The target was a DUF3757 domain-containing protein from Pseudomonas.

Target sequence: MKLKQLVLGVAVMLSGQAWANVTEYCPSPSDIKEAAPGVYKAPTASGDGEWYGVSQTGQGPVGEFELAIFAPHKDVEGETAIGEVLRCGYKLQKGGAVDMHFKREGVVASIETNGPWEEWNSRYYCDNKKVRGCAFKEVVRASKR

Starting minibinder sequence: ETRRERRYRIARLQLDRARARTRQLPREARRTYRAVKAGQGPGGRRRFTREQYNRLNMYDDFELLELDLQDPELDPEVKEEIEELLEEVEQ

In silico complex, binder last:
């Protein structure tokens, strides 16, 4: 009986380390669904958590992506910044706008500072309208740090 | 699009969003939001619905606008509109 080979199967199931750095994106407009009037949701790439937003100015189908905003937790040195995506903003097709917020417990964002995210006033802004144009990595955060 | 034009567009978007959200919140909720962001905390128990609380914590509207005011190259008319909104919410 080779029970050591069964342990290898269990070790592969420690997928948390391999998946902790999933690439997320501001969701494409077609993935954002109106769950209730003026309330919008989209799935995350990881499948955990959600994108969530409430429009104060309109209802109906989501239209063009406009702007994402990232706030670093610390002064940025080098090619990556750790912080939070404050919002991904969209026009609504019938007028108005909605800002989507990334919601996943214990997870923050990492961006590449030499990519589409441009720094201004200690925040980073991305208005790249290509599919998946505003990307970040999920970073599992120790809750007590 | 120039850097100046892009920054004007971004500030305008931020301002329009902040106005829209502010007008949907009761005056008491706006004052509580500013006190919490300034590290003072609300003076009493939270009186907000889950929706109102989520909006106050999810979007950093006034912080973003205050940072924009620090840019000496930002369009003066946008700065005036930002200052007007910030004064309105302090009443």
């Amino acid at each position: 009986m080779k029970l050591k080979q069964l342990v290898l199967g269990v070790a592969v199931m420690l997928s948390g380390q391999a998946w902790a750095n999933v690439t997320e994106y501001c969701p494409s407009p077609s993935d954002i669904k109106e769950a209730a009037p003026g309330v919008y949701k989209a799935p995350t790439a990881s499948g955990d958590g959600e994108w969530y937003g409430v429009s104060q100015t309109g209802q109906g189908p989501v239209g063009e992506f406009e702007l994402a905003i990232f706030a670093p937790h610390k002064d940025v040195e080098g090619e990556t910044a750790i912080g939070e995506v404050l919002r991904c903003g969209y026009k609504l097709q019938k007028g108005g706008a909605v800002d989507m917020h990334f919601k996943r417990e214990g997870v923050v964002a990492s961006i590449e500072t030499n990519g589409p995210w441009e720094e201004w006033n200690s925040r980073y802004y991305c208005d790249n309208k290509k599919v998946r144009g505003c990307a970040f990595k999920e970073v599992v955060r120790a809750s007590k740090r | 699009e120039t850097r100046r034009e892009r920054r004007y567009r971004i500030a305008r978007l931020q301002l329009d969003r902040a106005r829209a959200r502010t007008r949907q919140l009761p005056r008491e909720a706006r004052r509580t939001y500013r006190a919490v962001k300034a590290g003072q905390g609300p003076g009493g128990r939270r009186r907000f619905t889950r929706e109102q609380y989520n909006r106050l914590n999810m979007y950093d509207d006034f912080e973003l606008l205050e940072l924009d005011l620090q840019d000496p190259e930002l369009d003066p008319e946008v700065k005036e509109e930002i200052e007007e909104l910030l004064e309105e919410v302090e009443q």

Every structure and binding outcome described here was predicted by computation rather than measured.

The first variant carried Q14→F in binder helix 1, where the glutamine had hydrogen-bonded to target Y125. The predicted effect on binding, judged against the starting design, was a reduction. The phenylalanine lay against target I69, but this nonpolar contact apparently did not make up for losing the glutamine.

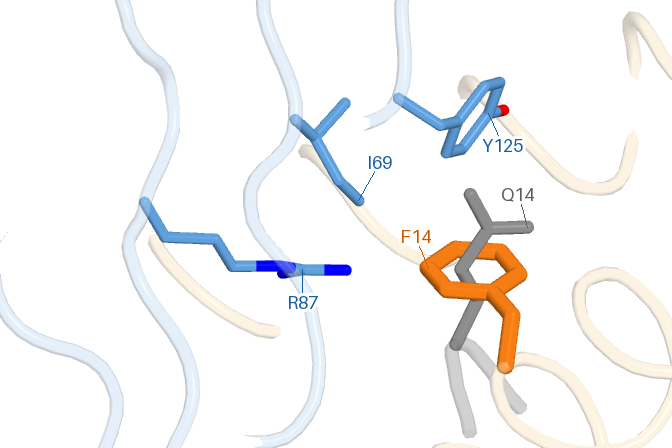
Q14→F near target I69, R87 and Y125, with the old side chain gray, the new one orange and target residues blue. In every panel, a dashed line is a polar contact in that particular model; the discussion ignores those that don't recur across predictions.

R21→L/L74→F replaced a helix 1 arginine that touched target Q56 and paired with target D99, and a loop leucine resting on target W120. According to the prediction, this variant bound worse than the starting design. Neither new side chain made a firm contact, and the binder shifted on the target. Either loss could have been responsible.

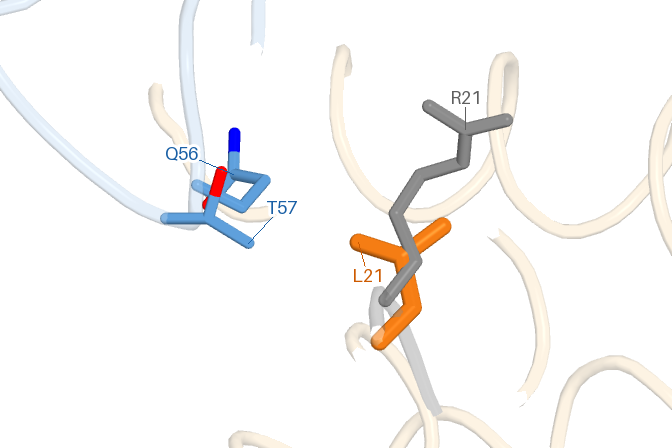
R21→L near target Q56 and T57, with the old binder superimposed on the new pose.

R17→G altered a helix 1 residue that formed salt bridges with target E66 and D99 and touched target A97. The modelled variant seemed to bind less strongly than the starting design. Glycine made no lasting contact, so the likely cost was the two salt bridges, perhaps compounded by its low helix propensity.

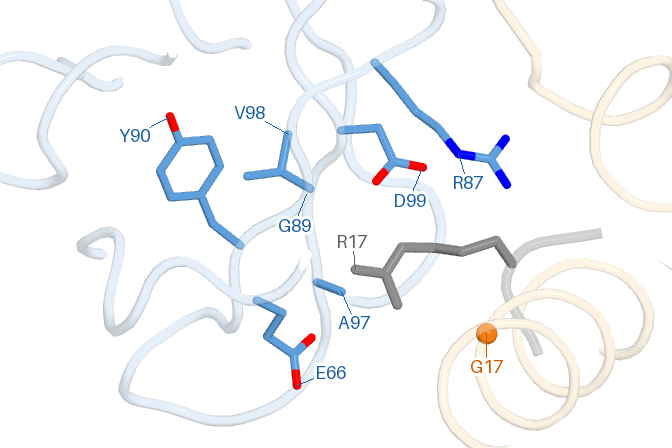
R17→G amid target E66, R87, A97 and D99.

L64→F lay in helix 3, where leucine nestled against target I69, L86 and R123. In silico, affinity declined relative to the starting design. The ring kept those neighbours and added target R87, but binder Q14 lost its hydrogen bond to target Y125. The extra bulk may have disturbed the local fit.

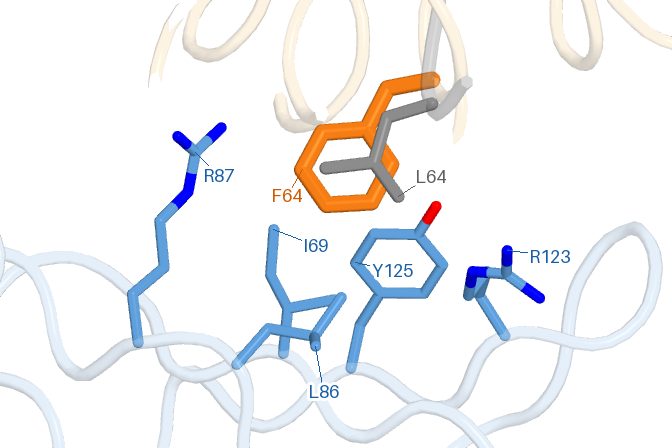
L64→F among target I69, L86, R87, R123 and Y125.

L25→Q changed a loop residue with no stable target contact. With this change included, the binder was predicted to outbind the starting design, and it became the working design. The glutamine made no stable contact either. Elsewhere, binder R3 and R6 settled against target W120 and R3 hydrogen-bonded to the backbone of target E119, while binder Q14, D68 and D71 each lost an interaction. The benefit was probably indirect.

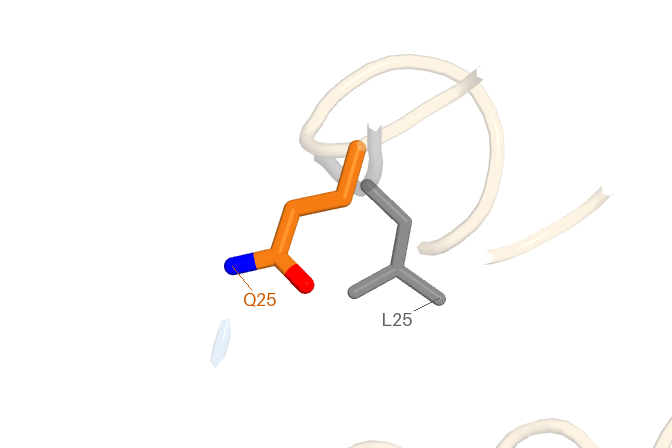
L25→Q, with the old binder superimposed on the new pose and no target residue near enough to draw.

L13→Y/N57→D involved helices 1 and 3. The leucine had touched target E66 and L67, and the asparagine had hydrogen bonds to target H101 and, through backbone, to target R87. The computed effect, judged against the working design, was neutral, and the pair was not kept. Those contacts survived, while Y13 added a hydrogen bond to target D99 and D57 added one to target Q56. Repulsion between binder D57 and target D99 may have offset these gains.

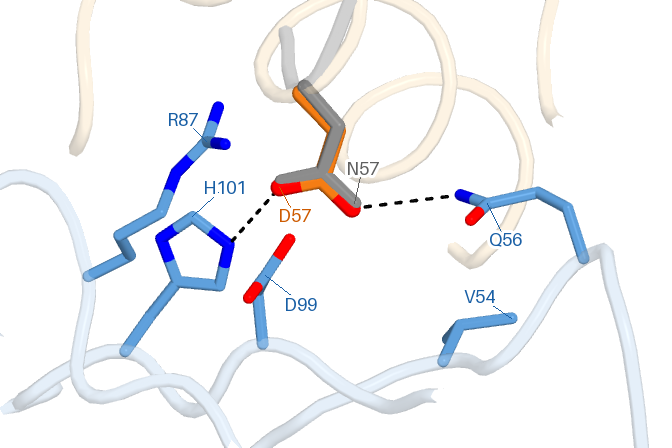
N57→D near target Q56, R87, D99 and H101.

R47→D/L64→E replaced a loop arginine without a stable target partner and the helix 3 leucine, which now touched target I69 and R123. According to the prediction, the variant bound no differently from the working design, which was retained. D47 also found no partner, whereas E64 touched target I69 and formed a salt bridge with target R87. Slimmer than phenylalanine and opposite in charge to that arginine, glutamate plausibly fitted better than the ring had.

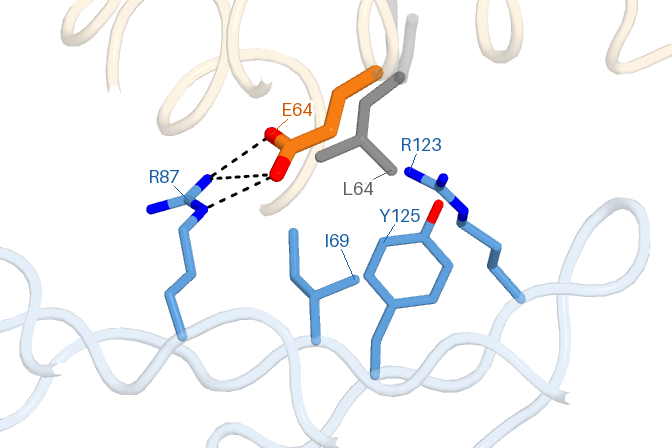
L64→E near target I69, R87, R123 and Y125.

F48→R/E63→Q altered a loop phenylalanine with no lasting target contact and a helix 3 glutamate paired with target R123. The modelled variant seemed to bind more strongly than the working design, and both changes were carried forward with L25→Q. R48 made no lasting contact, and Q63 only grazed target R123. Binder Q25 and D71 gained hydrogen bonds to target Q56 and N121, respectively, while some other contacts disappeared. The contacts did not clearly explain the gain, and neither change could be credited alone.

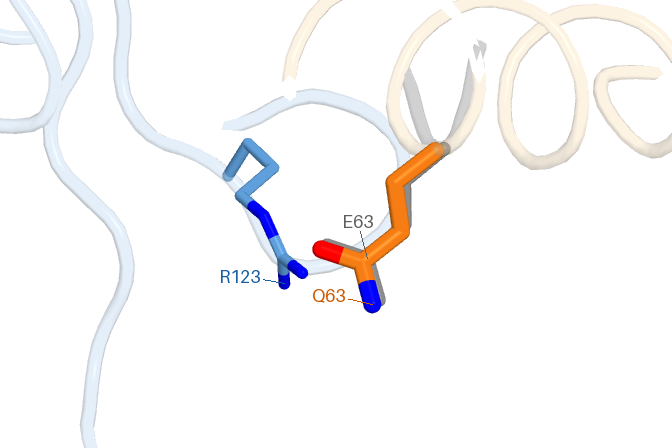
E63→Q beside target R123.

R6→K exchanged a helix 1 arginine that bridged target E118 and D127 and leaned on target W120. In silico, affinity was on par with the working design, so arginine stayed. Lysine reproduced these contacts, suggesting that either long, positive side chain suited this acidic patch.

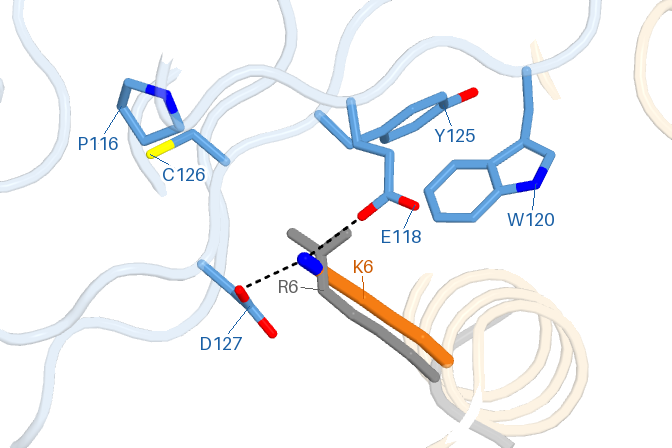
R6→K near target E118, W120 and D127.

R6→Q removed the charge from the same position between target E118, W120 and D127. With this change, the binder was expected to track the working design closely, and arginine again stayed. Glutamine made only a hydrogen bond to target E118, implying that the salt bridges here contributed little net benefit.

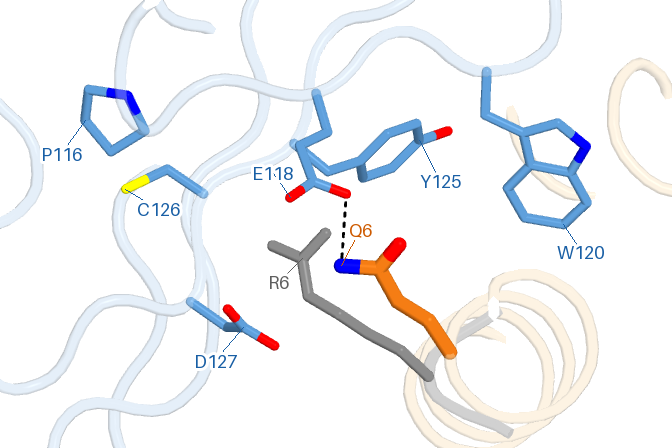
R6→Q near target E118, W120 and D127.

R7→F/D71→H replaced a helix 1 arginine lying on target W120 and a loop aspartate hydrogen-bonded to target N121. The predicted effect relative to the working design was neutral, and neither change was adopted. F7 touched target E118, W120 and Y125, while H71 touched target W120 and N121 and hydrogen-bonded to the tryptophan. Binder I10 lost contact with that tryptophan, so packing may simply have been redistributed.

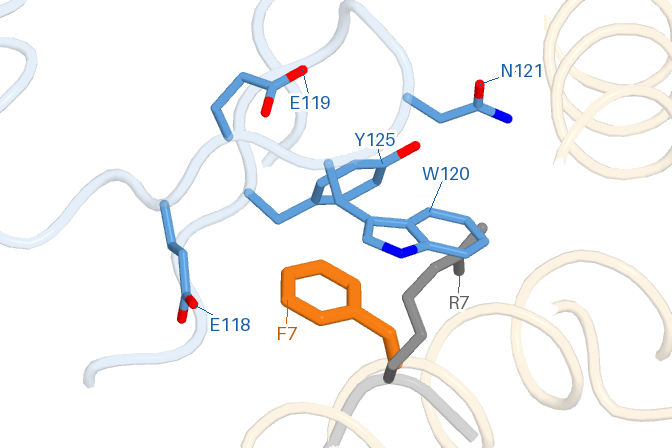
R7→F near target E118, W120 and Y125.

N54→H changed a helix 3 residue that touched target Q56. According to the prediction, the variant bound no differently from the working design, and it was set aside. Histidine touched both V54 and Q56 of the target, and binder N57 gained hydrogen bonds to the same residues. These additions apparently counted for little.

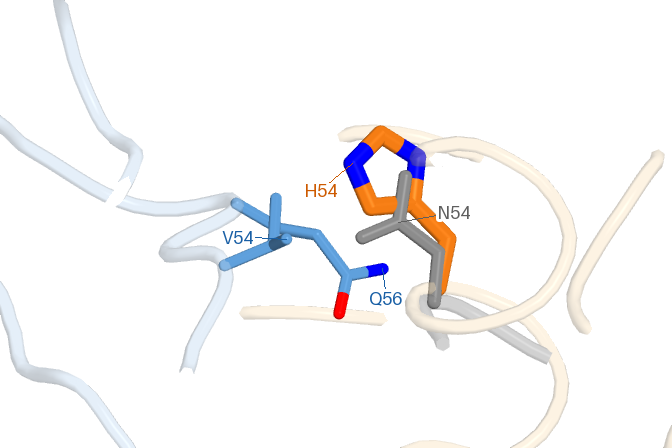
N54→H beside target V54 and Q56.

Q63→M replaced the helix 3 glutamine that grazed target R123. The modelled variant seemed to bind about as strongly as the working design, so glutamine remained. Methionine made no stable contact, suggesting that the earlier gain had not depended on the glutamine amide.

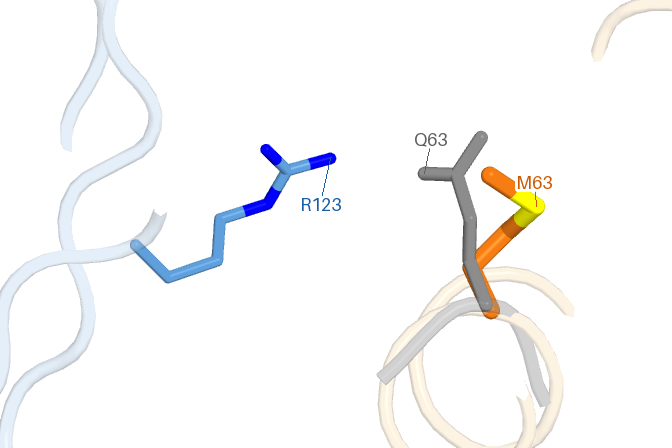
Q63→M beside target R123.

R7→E reversed the charge of the helix 1 residue lying on target W120. In silico, affinity matched that of the working design, which was kept. Glutamate still touched the tryptophan, as binder A11 now did. Since arginine, phenylalanine and glutamate all made this contact, charge probably mattered little here.

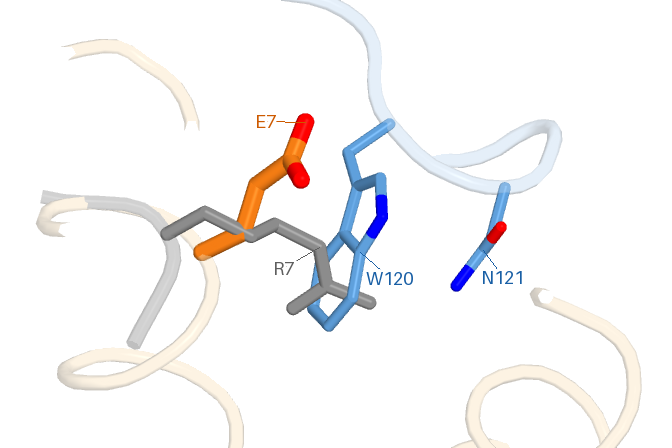
R7→E near target W120 and N121.

R3→M replaced a helix 1 arginine that paired with target E118 and touched target W120. With this change, the binder was predicted to stay level with the working design, and arginine was retained. Methionine only brushed target E118. New packing by binder R6 on that glutamate, and by binder D68 and L74 on the tryptophan, may have compensated.

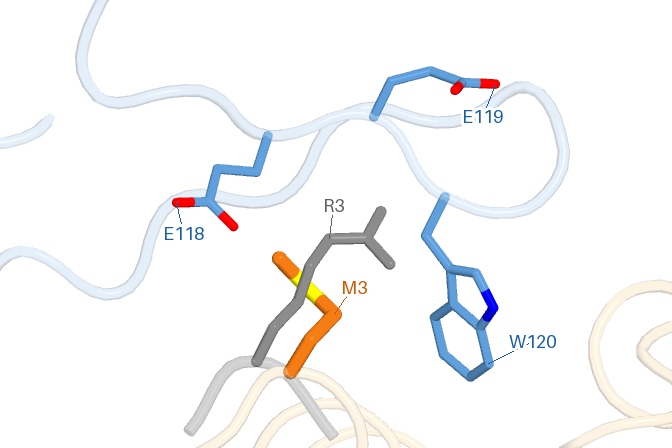
R3→M near target E118, E119 and W120.

I10→V shortened a helix 1 side chain seated among target L67, W120 and Y125. The computed effect, judged against the working design, was neutral, and isoleucine stayed. Valine reached the same residues, so the smaller branched side chain apparently covered this hydrophobic patch adequately.

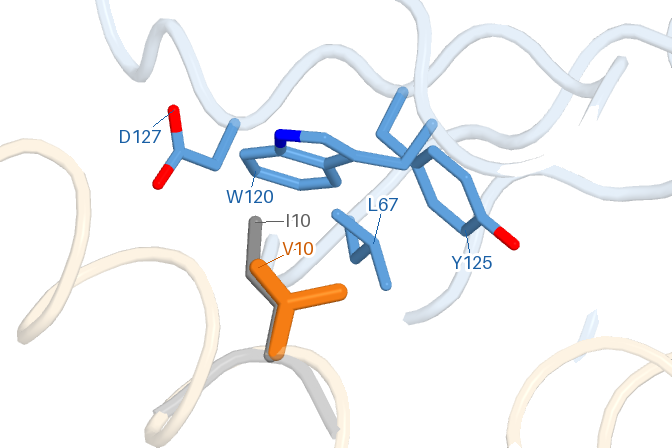
I10→V near target L67, W120, Y125 and D127.

The best design overall carried L25→Q/F48→R/E63→Q. It was predicted to bind far better than the starting design, with a confidently modelled interface.

Final sequence: ETRRERRYRIARLQLDRARARTRQQPREARRTYRAVKAGQGPGGRRRRTREQYNRLNMYDDFQLLELDLQDPELDPEVKEEIEELLEEVEQ

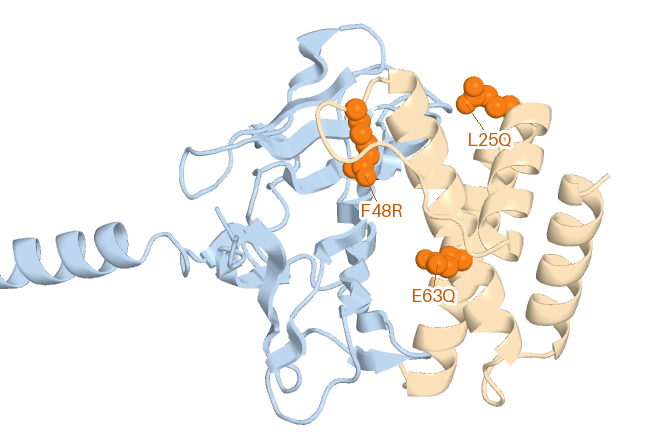
The final complex, with the target pale blue, the binder pale orange and side chains that differ from the start as orange spheres.

Taken together, the predictions favored a binder that met this target mainly through helices 1 and 3. In helix 1, they preferred arginine at position 17 facing target E66 and D99, and glutamine at 14 beside target Y125. Isoleucine or valine at 10 covered target L67, W120 and Y125. In helix 3, position 64 accepted leucine or, in a paired change, glutamate, while binder N57 and D61 supplied polar contacts to target H101 and R87. Binder positions 3, 6 and 7 each tolerated losing their positive charge.

The predictions also favored glutamine at binder position 25 and the combination of R48 with Q63, although these residues touched the target sparingly or not at all. They argued against glycine at 17, phenylalanine at 14 or 64, and the combination R21→L/L74→F.